An aspartate with two arginines for neighbors sits on the strands of this binding site, with a partly hydrophobic helix and a largely nonpolar loop nearby. The target is kynureninase from Peribacillus frigoritolerans. Nothing here is measured: every structure and every effect on binding is a computed prediction.

Target sequence: MYNEAGIENLREKSLRLTDYMMYLIDNELSRYGFTIGNPREDKRRGGHIALEHEDAVRINAALKDMGVIPDYRRPNVIRLAPVPLYVSYHDAWVVIHKIKDIMDNKVYEKYENKRGLIA

Starting minibinder, 66 residues: GPLGPNEYEVEIVAEDGYWDAHVYDKDGDEVLAFLSIFPDSVSKSEVHQKLKELFEEFGLSLRLLN

The two are predicted to dock like this:
């Protein structure tokens, strides 16, 4: 029982971080056309967020230029991995709000829409 | 050597330009997975070190399997 606490506490941190990210996405990003493509249930969630958007390739490029390293998957998914978020819930908040700023200021429009093309 | 009760092993593999990490307990069962955690321009050794530091925060040891 007590020796199990370590690995279960680590798993709980991962679940709480991805819960918080989904909450932020729902409240801050849904109005820009983002959807969440991963299962929301704790038992089915794999520790990352699959953030979907038709301009994902441009948004991903903008994030990279701002020092956030997401995982773009063709044609429309940005995967937000939990490991880059080890530091704090504040880091999750920063990432989501950088995406919000990209949308509010149309920063993504500066980038080519090269869906499926990776140079 | 064999794993103790708070020791885990991690397999770190490159997939589609990123590192995935699969964590196994002493019985060989996968208990956690971290997908696309770093671009593959980051060394596997650095990925392992970052994960090891995370596990240590929870009183766990993480040994690299590969």
């Amino acid at each position: 029982m007590y020796n199990e606490a370590g690995i279960e506490n680590l798993r709980e941190k991962s679940l709480r971080l991805t819960d918080y990210m989904m909450y932020l996405i729902d409240n801050e990003l849904s109005r820009y056309g983002f959807t969440i493509g991963n299962p929301r249930e704790d038992k089915r969630r794999g520790g990352h967020i699959a953030l979907e958007h038709e301009d994902a390739v441009r948004i991903n490029a903008a994030l990279k230029d701002m020092g956030v390293i997401p995982d773009y998957r063709r044609p429309n998914v940005i995967r937000l991995a939990p490991v880059p978020l080890y530091v704090s819930y504040h880091d999750a908040w920063v990432v989501i709000h950088k995406i919000k700023d990209i949308m509010d200021n149309k920063v993504y429009e500066k980038y080519e829409n090269k869906r499926g093309l990776i140079a | 050597g064999p794993l103790g009760p708070n020791e885990y092993e991690v397999e770190i593999v490159a997939e589609d330009g990123y590192w995935d990490a699969h964590v196994y307990d002493k019985d060989g069962d996968e208990v956690l997975a971290f997908l696309s955690i770093f671009p593959d321009s980051v060394s596997k050794s650095e990925v392992h070190q970052k994960l090891k530091e995370l596990f240590e925060e929870f009183g766990l040891s993480l040994r690299l399997l590969n």

At the start, the binder's Tyr8, Leu32, Leu54, Phe55, Phe58 and Leu60 gather around Ile7 and Leu10 of the target helix. Its Tyr18 and Ser36 meet that aspartate, target Asp71, and its Asp16 pairs with target Arg73. Each mutant carries replacements in the parent, meaning the best binder so far.

Are Y18F, L32M, A33E and L51I together harmful or helpful?

Prediction: Harmful, apparently. The mutant has no reliable modelled pose, so only the parent's contacts offer clues. Binder Tyr18 hydrogen-bonds to the backbone of target Pro70, and binder Leu32 lies against target Ile7, Leu10 and Arg11, while the other two positions hardly engage. A lost hydroxyl or altered packing could matter, but the effects cannot be separated.

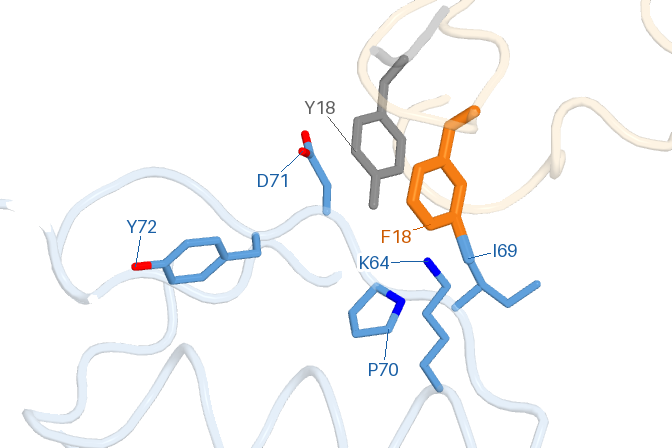
Y18F, with the old side chain gray, the new one orange, and target residues including Pro70 and Asp71 blue. These views use one predicted model apiece and draw its polar contacts as dashes; a bond that most other predictions lack is treated as absent in the text.

How do F38A and F58A affect the binder's affinity for the target?

Prediction: Affinity decreases. Phe58 on the binder helix covers target Gly6, Asn9 and Leu10, whereas binder Phe38 has no steady partner. No clear pose emerges, plausibly because alanine is too small to fill the space of the ring at position 58.

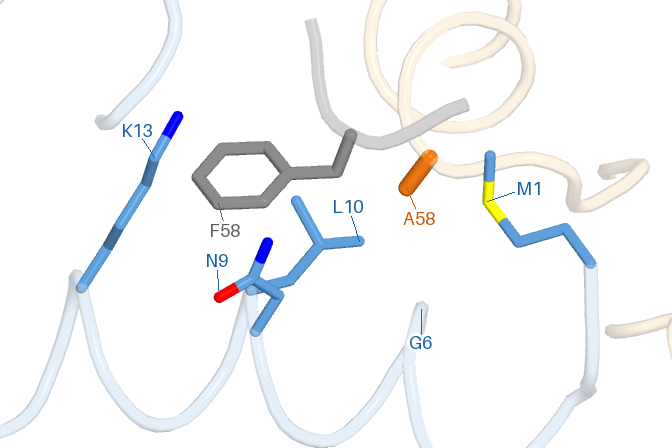
F58A beside target Gly6, Asn9, Leu10 and Lys13.

True or false: relative to the parent, K50L with F58T would favor binding?

Prediction: False; the pair would disfavor it. Binder Lys50 only grazes target Tyr86, so suspicion falls again on position 58. Neither this mutant nor the alanine one docks convincingly, suggesting that a large side chain is useful against the target helix.

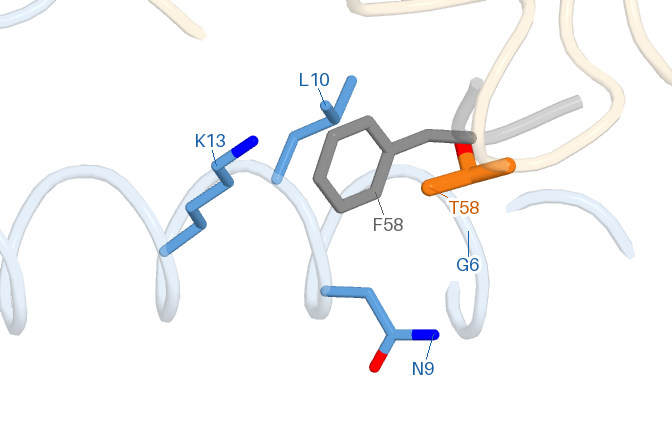
F58T near target Gly6, Asn9 and Leu10.

Good or bad for binding: D16G with Y18F?

Prediction: Good, and this mutant becomes the parent. Binder loop position 16 gives up its salt bridge to target Arg73. On the binder's second strand, Phe18 trades the hydrogen bond to target Pro70 for packing against it and still touches target Asp71. Binder Phe38 also reaches target Pro84, while binder Phe58 leaves target Gly6. Glycine's flexibility may let the ring settle better, though neither replacement is tested alone.

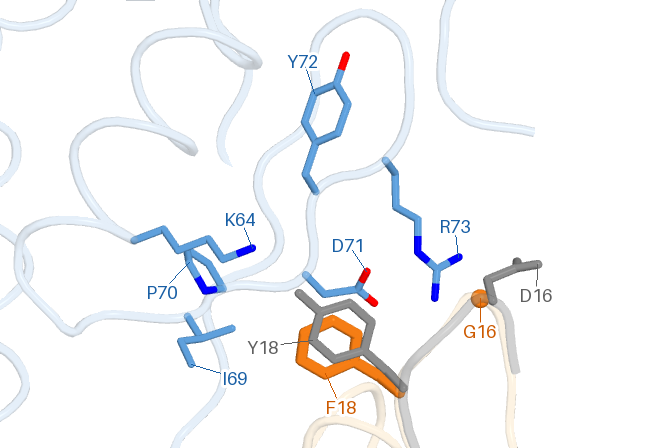
Y18F and D16G facing target Pro70, Asp71 and Arg73.

What do F18Y and L32I do to the binder's affinity?

Prediction: They lower it. One restores the hydroxyl near target Pro70, and the other moves a side-chain branch closer to the backbone where the binder's third strand meets target Ile7, Leu10 and Arg11. Either could spoil the fit, and there is no dependable pose to tell them apart.

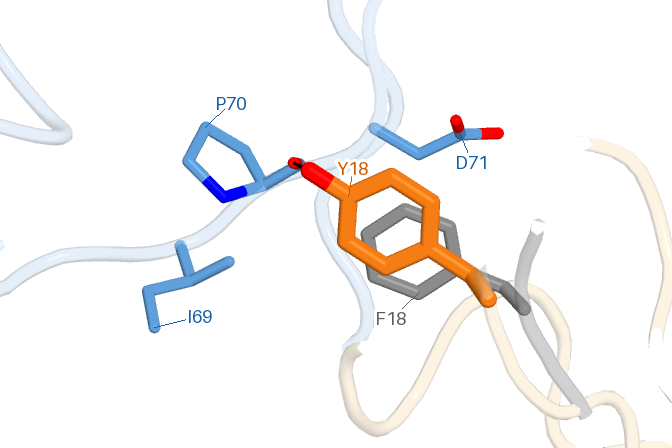
F18Y beside target Ile69, Pro70 and Asp71.

Is E15R with F55Y harmful or helpful?

Prediction: Very harmful, apparently. In the parent, the backbone of Glu15 hydrogen-bonds to target Arg73, and binder Phe55 rests on target Ile7 and Leu10. The mutant's placement is uncertain, but an arginine could repel Arg73, and a hydroxyl could be costly to bury against the helix.

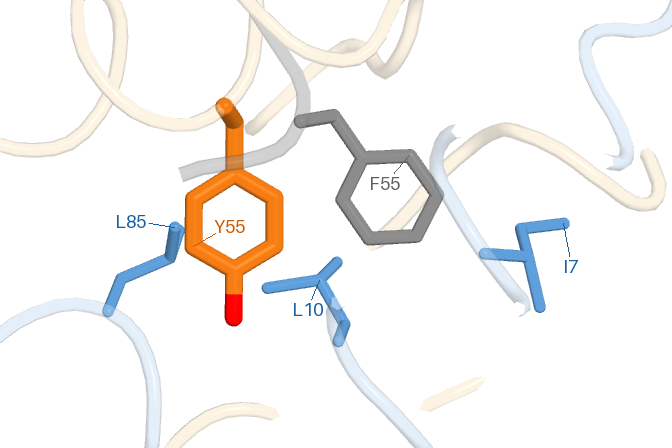
F55Y among target Ile7, Leu10 and Leu85.

What effect do A33K and L35Y have on affinity?

Prediction: None that is discernible, so the parent stays. Binder Lys33 brushes target Gly47 as alanine does, and binder Tyr35 takes over leucine's contact with target His48. Added packing on target Ile69, Pro84 and Leu85 may offset the loss of binder Ser36's hydrogen bond to target Arg79.

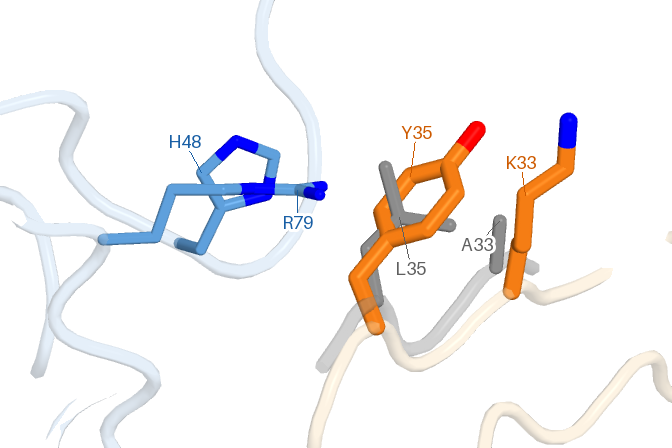
L35Y and A33K with target His48 and Arg79.

True or false: Y8Q, E15R, F18I and I37V together would favor binding?

Prediction: False; they would strongly disfavor it. The binder loses the rings that meet target Ile7 and Pro70, shortens its side chain at target Val83, and again puts a positive charge near target Arg73. No trustworthy pose results, and any of the four could contribute.

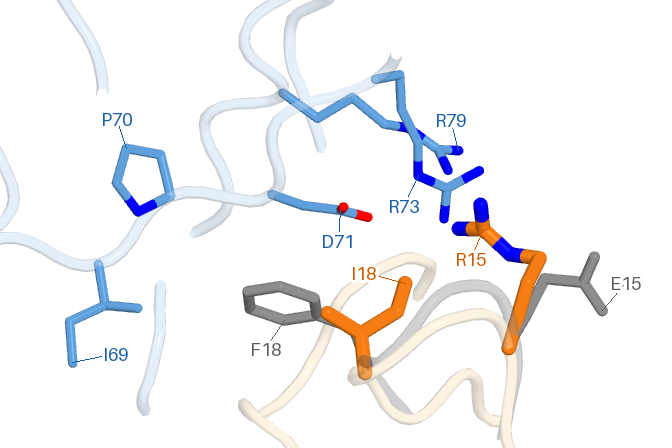
E15R and F18I overlaid on the parent's pose, near target Pro70, Asp71 and Arg73.

Good or bad for binding: Y8I with L54K?

Prediction: Very bad. Tyr8 on the binder's first strand contacts target Ile7, and Leu54 on its helix contacts target Leu10. Removing a ring and bringing a charge to this greasy patch probably explains why the mutant finds no definite position.

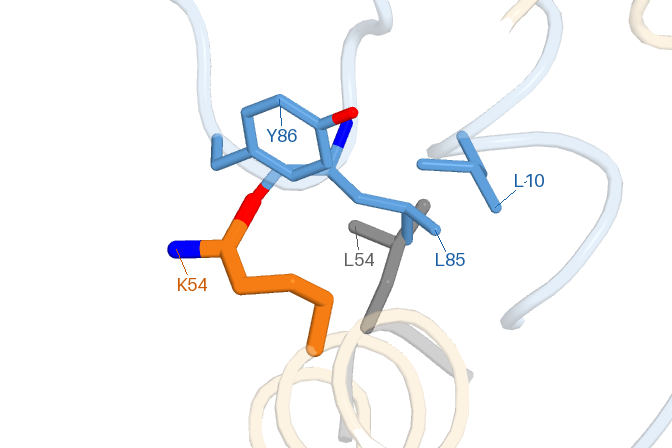
L54K near target Leu10, Leu85 and Tyr86.

What do L35V and S36V do to affinity?

Prediction: They lower it sharply. In the parent's loop, Leu35 leans on target His48 and Ser36 hydrogen-bonds to target Asp71 and Arg79. The new arrangement is unresolved, but valine has less reach than leucine and lacks serine's hydroxyl, making it a likely misfit among these charges.

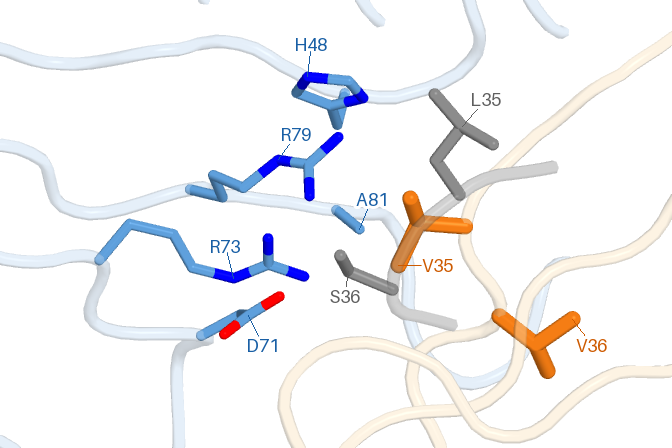
S36V and L35V overlaid on the parent's pose, with target His48, Asp71 and Arg79.

Is F34D with F38I harmful or helpful?

Prediction: Very harmful, apparently. Binder Phe38 touches target Pro84, but binder Phe34 has no steady target contact, and the mutant gives no clear pose, so contacts explain little. Aspartate is a poor strand former and may destabilize the binder's third strand.

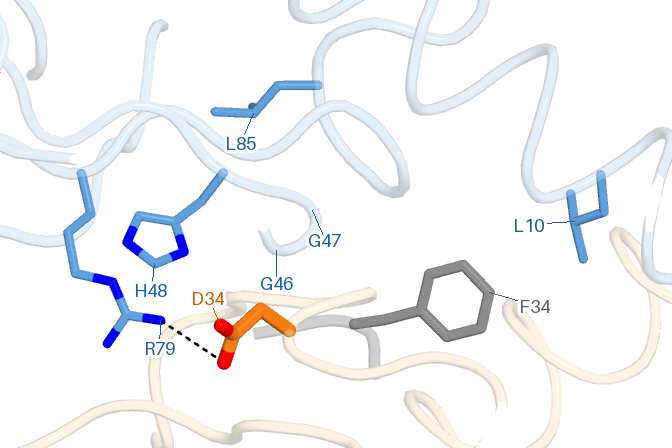
F34D with target Leu10, His48, Arg79 and Leu85.

How does affinity respond to L35E with S36N?

Prediction: It decreases. Binder Glu35 forms a salt bridge with target Arg79 but gives up the packing on target His48. Binder Asn36 still touches target Asp71, without serine's hydrogen bonds. A new charge pair, it seems, need not repay the contacts it displaces.

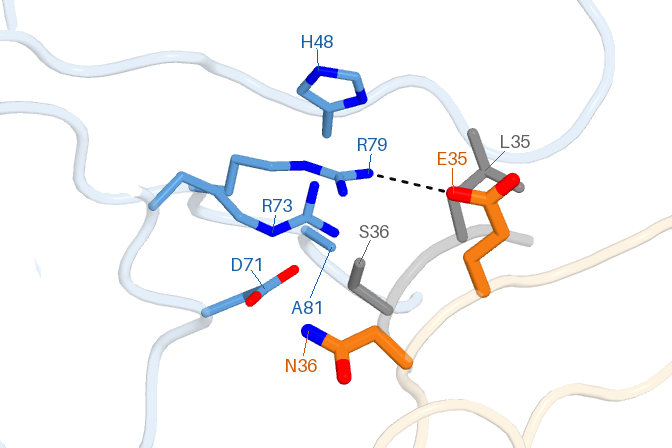
S36N and L35E facing target His48, Asp71 and Arg79.

True or false: E30R with F38V would favor binding?

Prediction: True, and both replacements carry forward. Binder loop position 38 shifts from target Pro84 to Tyr86, while position 30 makes no steady contact either way. The binder's Phe34, Ile37 and Lys50 gain contacts with target Pro84, Tyr86 and Leu85, respectively, although its Ser36 loses the bond to target Arg79. The smaller valine may let the binder nestle closer to this target loop.

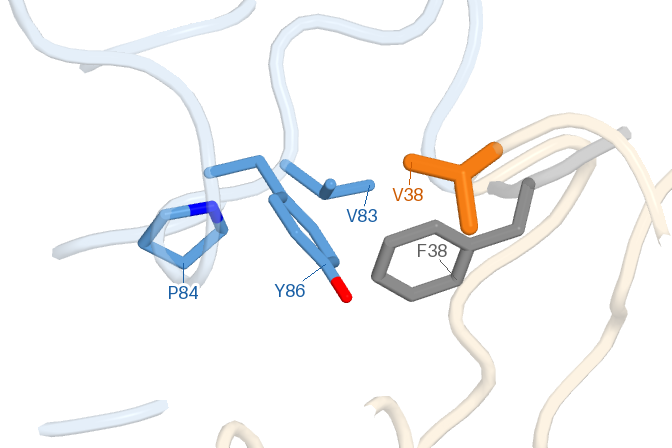
F38V beside target Val83, Pro84 and Tyr86.

Good or bad for binding: Y8R with I37L?

Prediction: Very bad. A charged side chain replaces the ring at target Ile7, and the binder residue touching target Leu85 and Tyr86 changes shape. Leucine matches isoleucine in size but may not fit the same hollow. Without a credible pose, both remain suspects.

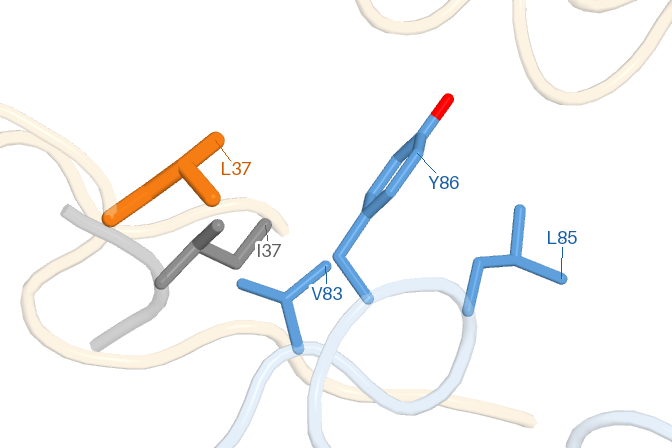
I37L near target Val83, Leu85 and Tyr86.

What do E46K, V47L, L51M and L60K do to affinity?

Prediction: They lower it greatly. On the parent's helix, Glu46 hydrogen-bonds to target Tyr86, Leu51 meets target Leu85, and Val47 skims both. Binder Leu60 covers target Gly6 and Ile7. The mutant has no settled pose; the lysines could break the hydrogen bond and put a charge against a nonpolar surface.

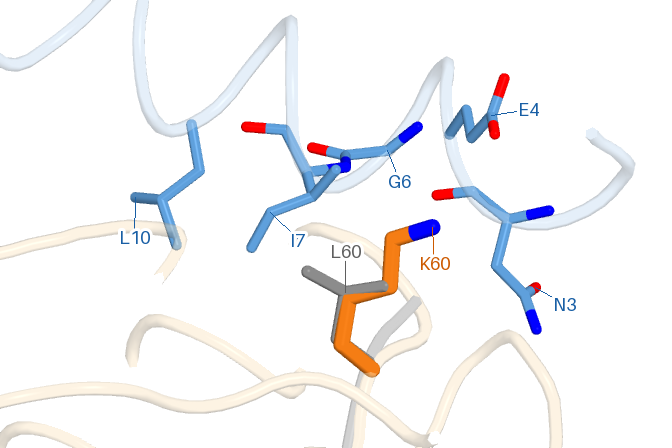
L60K overlaid on the parent's pose, beside target Gly6, Ile7 and Leu10.

Is Y8W with F34K harmful or helpful?

Prediction: Very harmful, apparently. Binder Phe34 now lies against target Val83 and Pro84, where lysine is probably unwelcome. Tryptophan keeps a ring for target Ile7 but may be too bulky. The docking is too uncertain to confirm either idea.

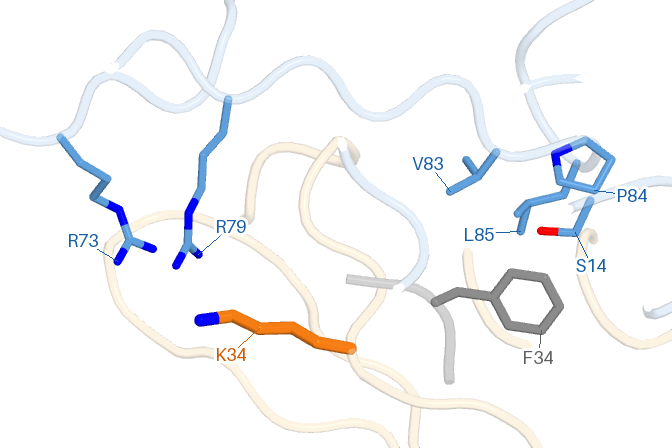
F34K overlaid on the parent's pose, near target Val83, Pro84 and Leu85.

What is the effect of E15D and H48E on affinity?

Prediction: Affinity increases, giving a new parent. Binder Glu15 only skims target Arg73, whereas the shorter Asp15 forms a salt bridge with it. The binder's Phe34 gains target Leu10 and its Pro39 gains target Ile69, while its Leu32 and Phe55 leave target Ile7. The salt bridge is an appealing explanation, though binder Glu48 could help without any steady contact.

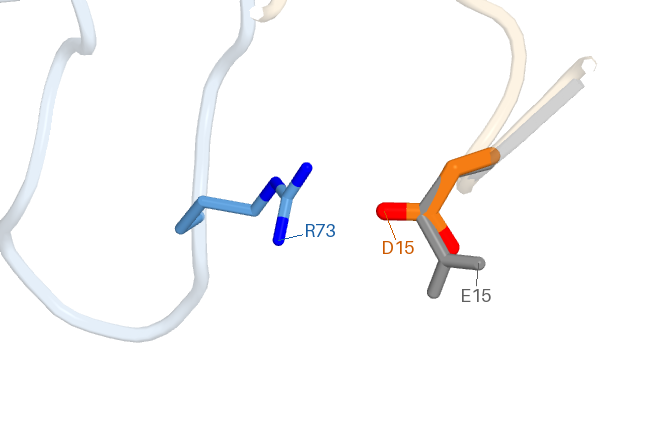
E15D beside target Arg73.

True or false: L32I with V38F would favor binding?

Prediction: False; the pair would strongly disfavor it. Binder Ile32 keeps target Leu10 but swaps Arg11 for Ile7. The binder's positions 37 and 38 both lose target Tyr86, and its Phe34 loses target Leu10 and Leu85. Binder Ser36 and Phe55 regain target Arg79 and Ile7, respectively, which seems too little to compensate for the looser hold on the target loop.

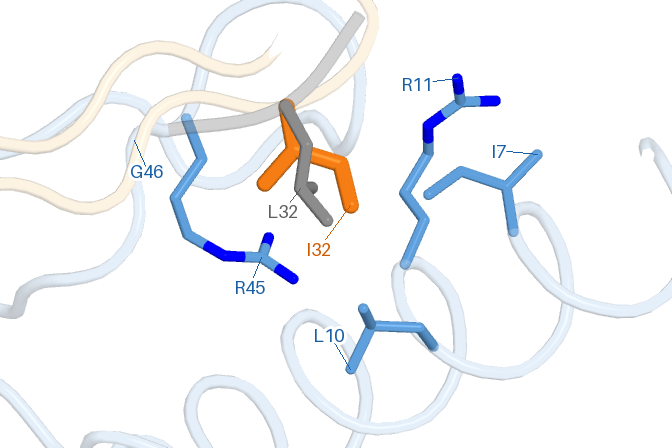
L32I against target Ile7, Leu10 and Arg11.

Good or bad for binding: P5W, N6P, D20N and R30E?

Prediction: Good, and all four are kept. Near the binder's N terminus, Pro6 sits against target Asn3, which asparagine only grazes, and binder Trp5 lightly touches the same residue. Binder positions 20 and 30 have no steady partner before or after. Proline may stiffen the loop, but these small contact changes explain the gain only in part.

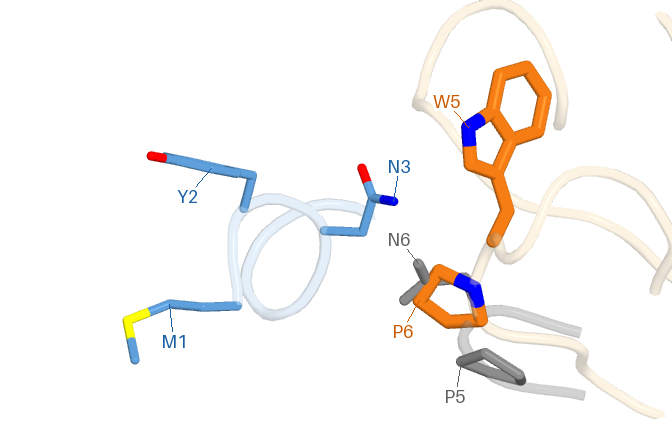
N6P and P5W near target Met1, Tyr2 and Asn3.

This last mutant is the best design overall, with a confidently modelled interface and far better predicted binding than the start. It carries P5W, N6P, E15D, D16G, Y18F, D20N, F38V and H48E, with position 30 back at glutamate.

Final sequence: GPLGWPEYEVEIVADGGFWNAHVYDKDGDEVLAFLSIVPDSVSKSEVEQKLKELFEEFGLSLRLLN

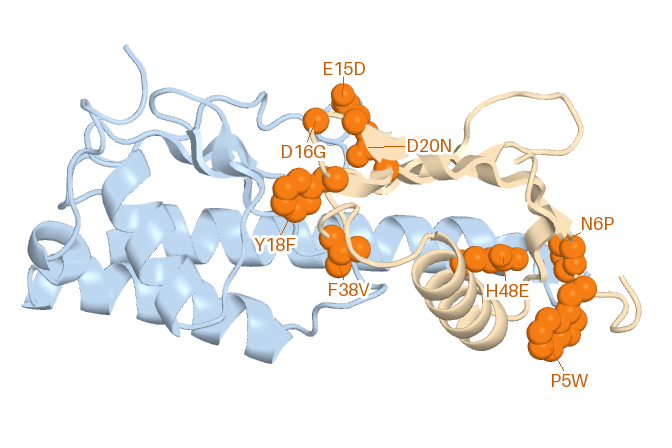
The whole final complex, with the target pale blue, the binder pale orange, and side chains that differ from the start as orange spheres.

The predictions favor a broad hydrophobic face against the target helix. The binder's Tyr8, Val31 and Leu60 cover target Ile7, and its Leu32, Phe34, Leu54, Phe55 and Phe58 surround target Leu10. Against the target loop from Val83 to Tyr86, they favor a binder with a ring at 34, isoleucine at 37, a compact valine at 38 and leucines at 51 and 54. At target Pro70, they favor binder Phe18 in company with Gly16.

The favored polar side chains each have a specific partner: binder Ser36 for target Asp71, binder Glu46 for target Tyr86, and binder Glu57 for target Lys13. Binder Asp15 also appears to suit target Arg73, though that salt bridge is not among the final model's steady contacts.

Because replacements always come in groups, the lesson at any single position is an inference. With that caution, the predictions argue against charges at binder positions 8, 34, 54 and 60, arginine at 15, isoleucine at 32, small side chains at 58, and giving up either Tyr8 or the pair of Leu35 and Ser36.